The target is DNA primase from an unclassified Dyella, possibly just one domain of it.

Target sequence: MTFRTINESTLPRNWRKRLPRPMDYYPSELRALRRTYPGGIEGHCPFCGDRHRALKVDLRGAERHWRCFACDQQGDIVDFHHRKAGLSFESAVLSLMEMR

Starting minibinder: NSPSRREVMRRVREVAERFANAPPPPTGVNEQRVVVDEYTVDVLANIESGLWLGFVKIKGGEEEAVMANSPDEFLRKVDEILN

Here is the predicted structure of the unmutated complex.
Amino acid sequence: MTFRTINESTLPRNWRKRLPRPMDYYPSELRALRRTYPGGIEGHCPFCGDRHRALKVDLRGAERHWRCFACDQQGDIVDFHHRKAGLSFESAVLSLMEMR
Amino acid sequence: NSPSRREVMRRVREVAERFANAPPPPTGVNEQRVVVDEYTVDVLANIESGLWLGFVKIKGGEEEAVMANSPDEFLRKVDEILN
Repeated sequence: MTFRTINESTLPRNWRKRLPRPMDYYPSELRALRRTYPGGIEGHCPFCGDRHRALKVDLRGAERHWRCFACDQQGDIVDFHHRKAGLSFESAVLSLMEMR
Repeated sequence: NSPSRREVMRRVREVAERFANAPPPPTGVNEQRVVVDEYTVDVLANIESGLWLGFVKIKGGEEEAVMANSPDEFLRKVDEILN
């Protein structure tokens, strides 16, 4: 029997379902925004010195995933936000939920 | 002022109207590319959030991105780029 409650008690239940879609977050966070293939965008990676639009996002992606092909960093929307904003994991989740 | 510019703008307006009146797709993003002669406009919208995203390219030029919080603002920004 497992009693691993969601004792990340500072986060609301079902917070994963309350995160913004990629389209509602990534376009405003990227510089030099450009269209790739249908549903795809690219821009400068905020985490390295890339100036060749190496950061890629699929706006239709259910996993909210990003990847930089210059520095090989990648993650989901919480990883991106927490790193870019300098927030803790919990603060990044709360911040993202306010964007809807 | 060219006929091609007026036509691409007319079709972009039709796409925006259709997106604003359609139920959201499973992906949450409506998307369509409009091409008329030298003009290419990609129209993307999340109707639930009200965010509009566009990519406007005139052949031989650089692609320009626009973001807007309403279809009217979106159409104005696209129109400004095409002028």

All structures and effects on binding here are computational predictions, and none has been measured.

## Leu44Gln/Ser49Tyr

How does Leu44Gln/Ser49Tyr affect recognition of the target? Predicted recognition suffers badly. In the starting binder, the first parent sequence, Leu44 rests against target Met23 and loop residue Ser49 hydrogen-bonds to target Asp24. The variant has no reliable docking, perhaps because glutamine is too polar for methionine or tyrosine too large for serine's place.

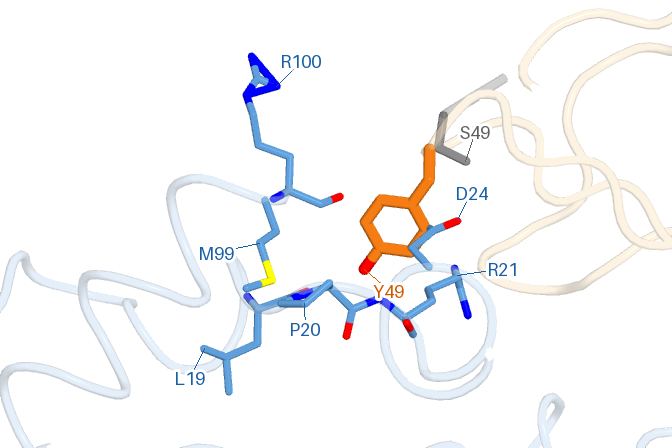
Ser49Tyr laid onto the parent's pose near Arg21 and Asp24, with the old side chain gray, the new one orange and target residues blue. In every panel, a dashed line is a polar contact in that particular model; only those that persist from model to model count as bonds in the text.

## Glu31Gln/Leu44Ile

Does binding go down after Glu31Gln/Leu44Ile? Yes, it is predicted to fall. Binder Glu31, on the first strand, forms a salt bridge with target Arg35, which neutral glutamine cannot do. Isoleucine also changes the shape offered to target Met23. Either could matter, and the variant's placement is uncertain.

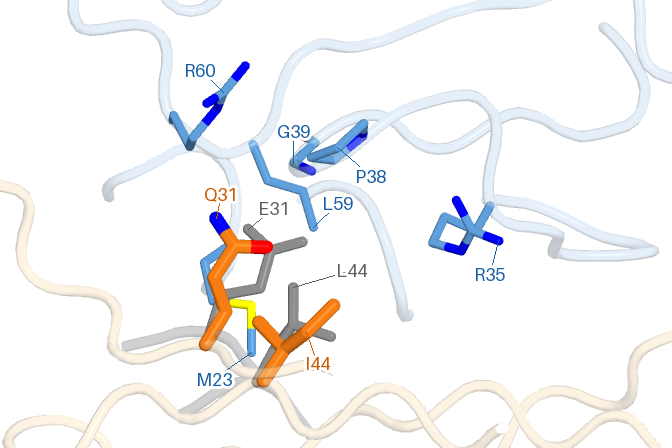
Glu31Gln/Leu44Ile near target Met23, Arg35 and Arg60.

## Asp42Trp/Leu44Trp

Would ordering Asp42Trp/Leu44Trp give me a better binder? No, a much worse one is expected. On the binder's second strand, Asp42 pairs with target Arg35 and Leu44 meets target Met23. The tryptophans remove a charge and add considerable bulk, which may explain why no convincing complex emerges.

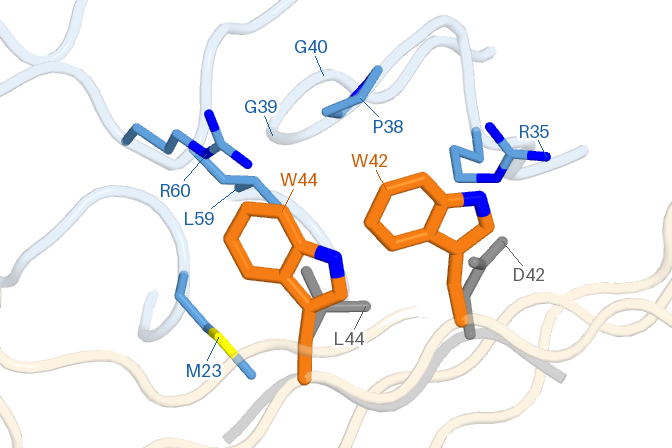
Asp42Trp/Leu44Trp near target Met23 and Arg35.

## Val29Arg/Leu51Tyr

Would Val29Arg/Leu51Tyr help or hurt the interaction? It is predicted to hurt greatly. The binder's loop residue Val29 and third-strand Leu51 both nestle against target Met23. The variant finds no dependable position, and a charged arginine or a large ring plausibly disrupts this hydrophobic cluster.

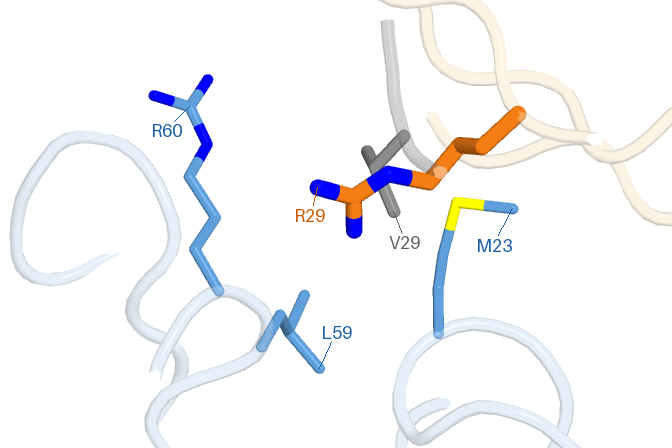
Val29Arg near target Met23, Leu59 and Arg60.

## Glu31Gly/Leu53Met

What does Glu31Gly/Leu53Met do to recognition? Modelled recognition drops sharply. Glycine removes the binder's Glu31 salt bridge to target Arg35 and may loosen the strand, while flexible methionine replaces the leucine lying against target Pro27. Without a trustworthy pose, their effects cannot be separated.

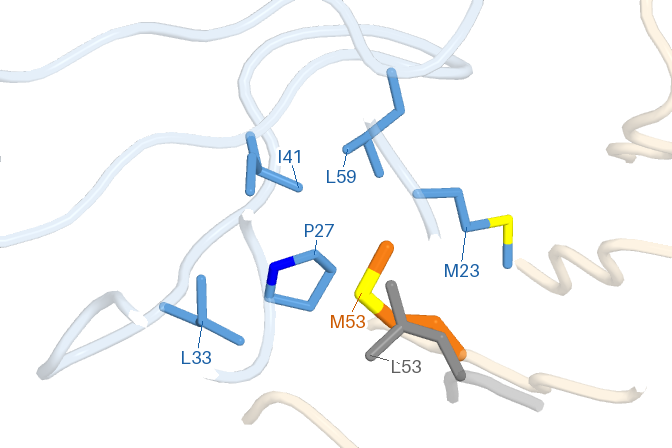
Leu53Met near target Met23, Pro27 and Leu33.

## Leu51Ile/Glu63Leu

Is binding weaker with Leu51Ile/Glu63Leu? Yes, weaker binding is predicted, and the docking is unclear. Binder Glu63 reaches from a loop to lie along target Arg35 and hydrogen-bond to its backbone, a bond leucine's side chain cannot make. Isoleucine at 51 may also fit target Met23 differently.

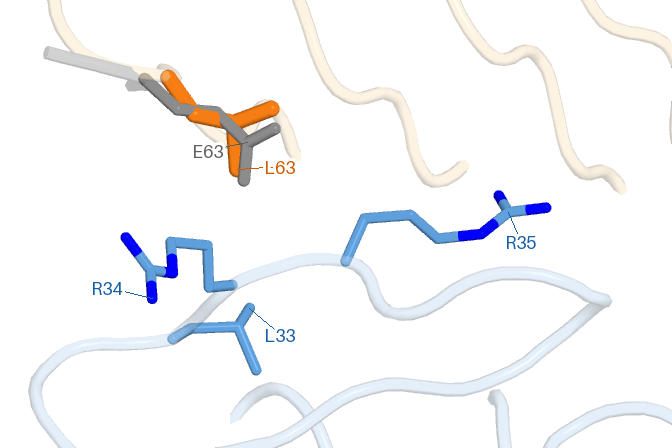
Glu63Leu near target Leu33, Arg34 and Arg35.

## Leu53Phe

Is Leu53Phe a better binder to order? No, it is expected to be far worse. This mutation alone, where the binder's third strand meets target Pro27, leaves no credible bound pose. Both side chains are hydrophobic, so the ring's size or shape is the likely difficulty.

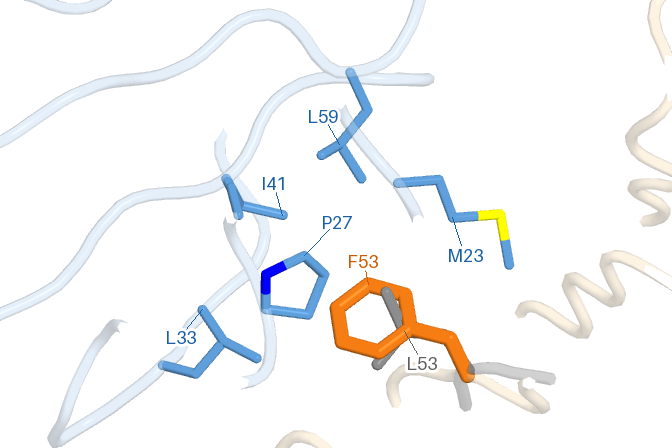
Leu53Phe near target Met23, Pro27 and Leu33.

## Met67Ile/Asn69Thr

Does Met67Ile/Asn69Thr help or hurt? It is predicted to help, and the variant becomes the parent sequence. On the binder's fourth strand, Met67 touches target Pro27 and Ser28, whereas Ile67 touches only Pro27. Loop position 69 has no lasting target contact either way. The contacts do not explain the gain, although isoleucine's preference for strands might contribute.

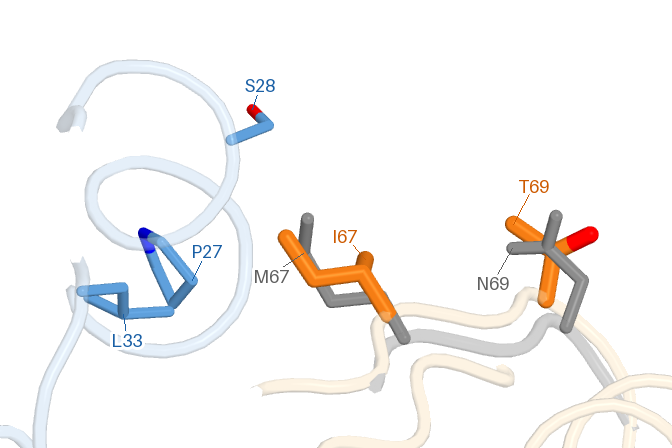
Met67Ile/Asn69Thr with target Pro27, Ser28 and Leu33.

## Asp42Tyr/Ile67Phe

How well does the binder recognise the target with Asp42Tyr/Ile67Phe? Far less well, by prediction, with no reliable docking. Tyrosine gives up Asp42's salt bridge to target Arg35, and phenylalanine may crowd target Pro27 where isoleucine fitted.

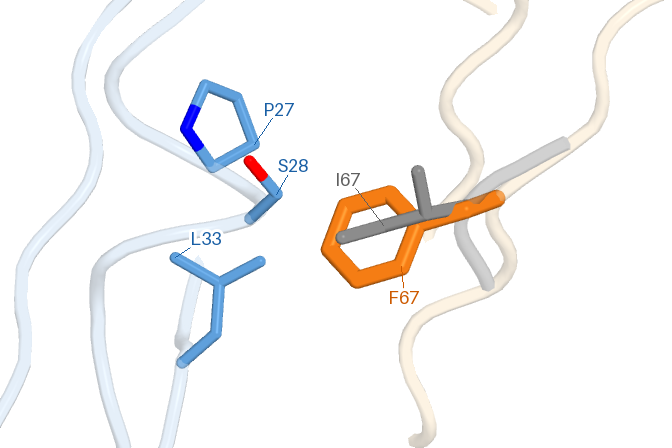
Ile67Phe near target Pro27, Ser28 and Leu33.

## Glu31Arg/Phe55Asp

Does Glu31Arg/Phe55Asp lower binding? Yes, the predicted fall is steep. In the parent sequence, Glu31 pairs with target Arg35 and hydrogen-bonds to the backbone of target Gly39, while third-strand Phe55 lies against target Leu33, Arg34, Arg35 and Ile41. The variant cannot be placed with confidence. Arginine could repel Arg35, and aspartate offers little of the ring's nonpolar surface.

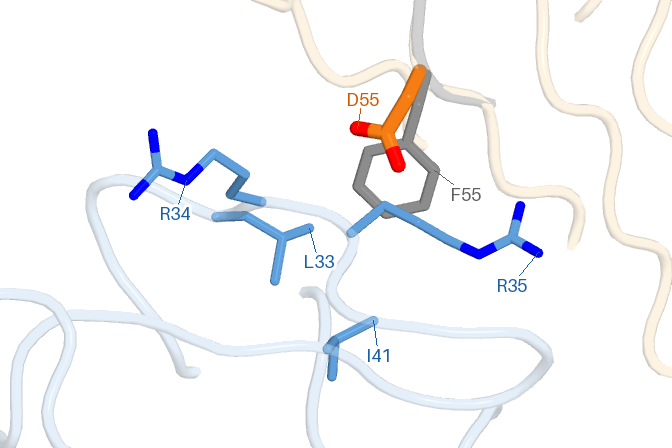
Phe55Asp laid onto the parent's pose near target Leu33, Arg34, Arg35 and Ile41.

## Glu48Lys

Would Glu48Lys get me a better binder? No, a far poorer one is predicted. Binder loop residue Glu48 forms a salt bridge with target Arg21, and lysine puts a positive charge beside that arginine. Turning attraction into repulsion probably accounts for the loss.

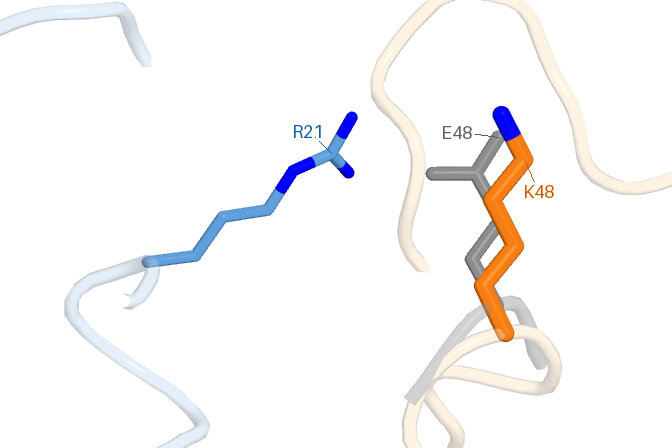
Glu48Lys beside target Arg21.

## Glu48Val/Leu53Glu

Will Glu48Val/Leu53Glu help or hurt the interaction? It is expected to hurt badly, and no convincing pose appears. Valine cannot keep the salt bridge to target Arg21, and glutamate brings a charge to the nonpolar contact with target Pro27. Either could be costly.

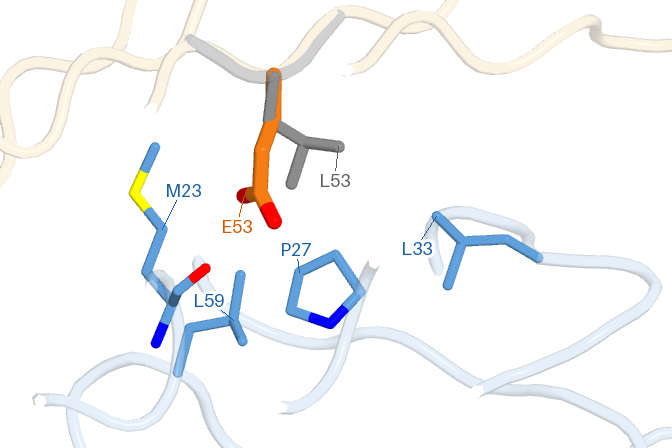
Leu53Glu laid onto the parent's pose near target Met23, Pro27 and Leu33.

## Gly28Gln

How does Gly28Gln change recognition? Predicted recognition suffers. This binder loop position only grazes target Arg21 with either residue, and binder Pro26 even gains a backbone hydrogen bond to Arg21. The contacts leave the decline unexplained, though the loop may need glycine's flexibility.

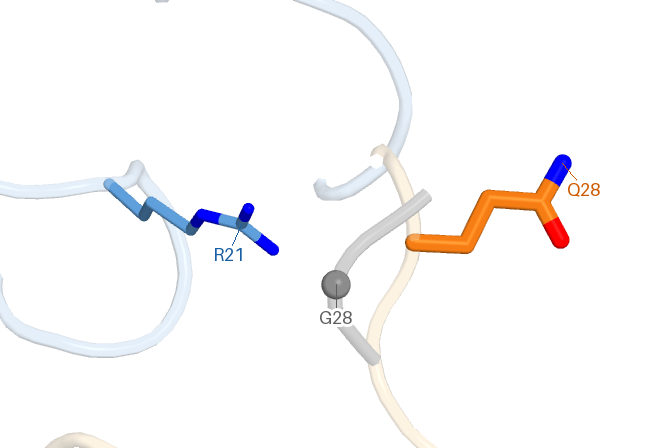
Gly28Gln near target Arg21.

## Leu51Thr

Does binding go down after Leu51Thr? No, it is predicted to go up, and this variant is the new parent sequence. Binder Thr51 keeps leucine's contact with target Met23 and adds a hydrogen bond to target Asp24. With both a methyl and a hydroxyl group, threonine seems suited to this boundary between nonpolar and charged surface.

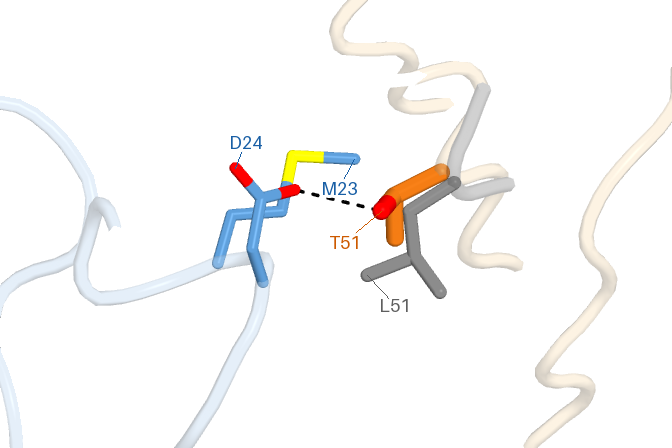
Leu51Thr beside target Met23 and Asp24.

## Glu31Pro/Phe55Ala

Would ordering Glu31Pro/Phe55Ala improve on what I have? No, a much worse binder is expected, with no dependable docking. Binder Glu31 now forms salt bridges with target Arg35 and Arg60. Proline forfeits both and may distort the strand, while alanine is probably too small to replace Phe55 against target Leu33 and Ile41.

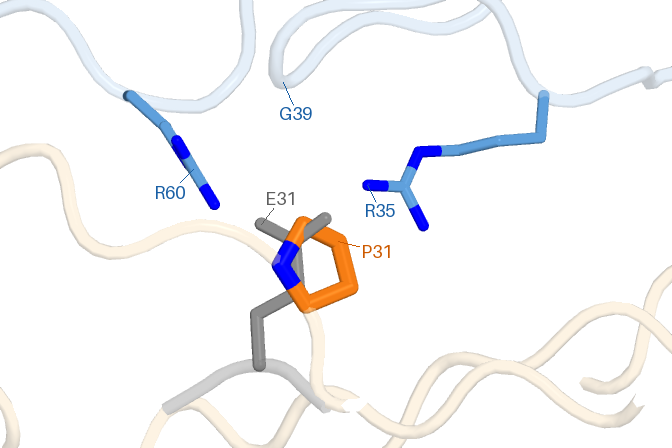
Glu31Pro laid onto the parent's pose near target Arg35, Gly39 and Arg60.

## Glu31Asn/Glu62Val

Does Glu31Asn/Glu62Val help or hurt? It hurts the modelled interaction. Shorter, neutral Asn31 only brushes target Arg35 and loses both salt bridges. Binder loop position 62 makes no consistent target contact before or after, so position 31 is the likelier cause, though it is not tested alone.

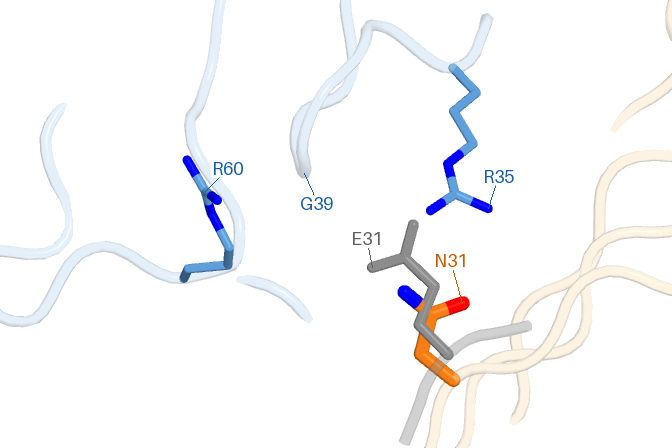
Glu31Asn near target Arg35, Gly39 and Arg60.

## Thr51Leu/Ile67Met

What is the effect of Thr51Leu/Ile67Met on recognition? It is predicted to worsen. Both positions return to their starting residues. Leu51 still meets target Met23 but loses the bond to Asp24, and Met67 regains target Ser28 alongside Pro27. Binder Glu31 also loses its salt bridge to target Arg60. The result fits the earlier gain from threonine, without isolating position 67.

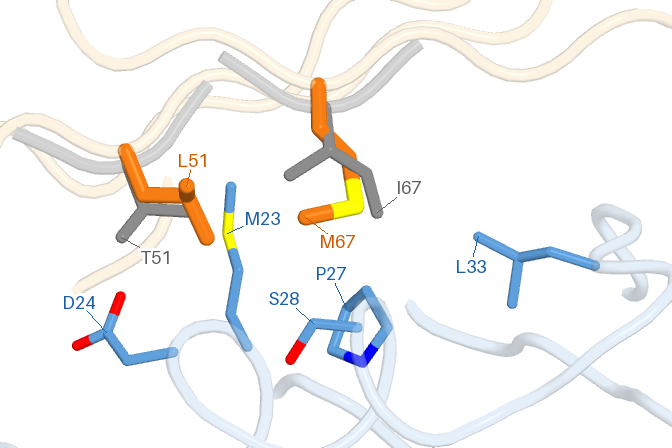
Thr51Leu/Ile67Met near target Met23, Asp24, Pro27 and Ser28.

## Arg18Ala/Ile81Ala

Is binding weaker with Arg18Ala/Ile81Ala? No, it is predicted to be stronger, so this variant becomes the parent sequence. The mutations lie in the binder's two helices, and neither position holds a target contact before or after. Elsewhere, binder Thr27 settles against target Arg60 while Glu31 loses its salt bridge to it. These shifts do not clearly explain the gain, which may come indirectly through the binder's fold.

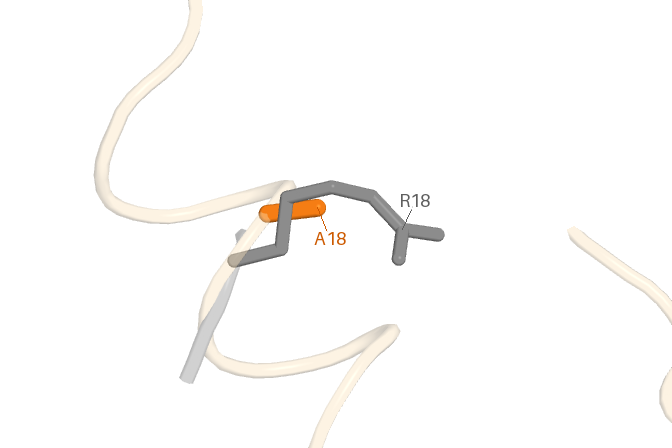
Arg18Ala, with no target residue close enough to draw.

## Asn46Asp

Would Asn46Asp give me a better binder? No, a worse one is predicted. Second-strand Asn46 hydrogen-bonds to target Asp24, whereas aspartate places a like charge beside it. Asp46 and binder Glu48 both gain salt bridges to target Arg21, but binder Thr27 loses its backbone bond to Arg21, and Glu63 loses contact with target Arg34. The repulsion and lost contacts apparently outweigh the new charge pairs.

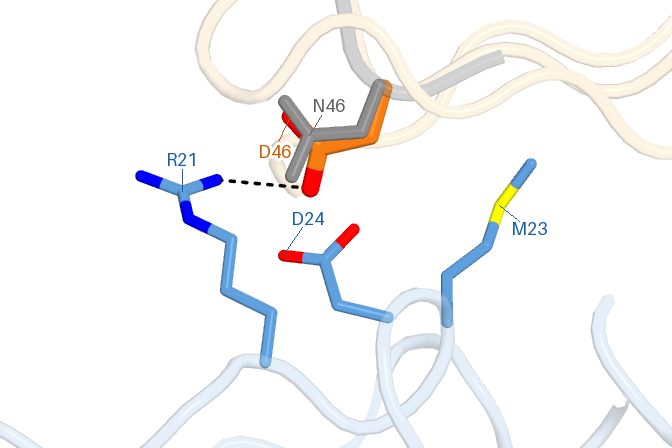
Asn46Asp near target Arg21, Met23 and Asp24.

## What the target wants from a binder

The best design carries Arg18Ala/Leu51Thr/Met67Ile/Asn69Thr/Ile81Ala. It has a confidently modelled interface and is predicted to bind far better than the starting binder.

Final sequence: NSPSRREVMRRVREVAEAFANAPPPPTGVNEQRVVVDEYTVDVLANIESGTWLGFVKIKGGEEEAVIATSPDEFLRKVDEALN

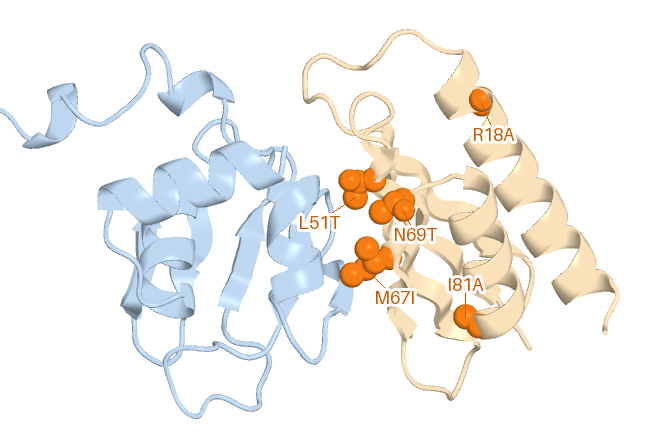
The final complex, with the target pale blue, the binder pale orange and side chains that differ from the start as orange spheres.

The predictions favor modestly sized hydrophobic side chains against the target's nonpolar patch: binder Val29 and Leu44 at Met23, Leu53 and Ile67 at Pro27, and Ala65 at Leu33. Binder Phe55 supplies a broad ring against target Leu33, Arg34, Arg35 and Ile41.

Around target Asp24, they favor neutral hydrogen-bond donors, namely binder Asn46, Ser49 and Thr51. The target's arginines suit acidic partners, with binder Glu31 and Asp42 at Arg35, and Glu48 near Arg21, although that pairing comes and goes. Binder Glu63 bonds to the backbone of target Arg35, and Thr27 links to target Arg21 and Arg60.

The clearest things to avoid, each tested alone, are phenylalanine at binder position 53, a positive charge at 48, a negative charge at 46 and glutamine in place of Gly28. Replacing Glu31, Asp42 or Phe55, or adding rings at 44, 49, 51 or 67, also lowers predicted binding, but that evidence comes only from paired mutations.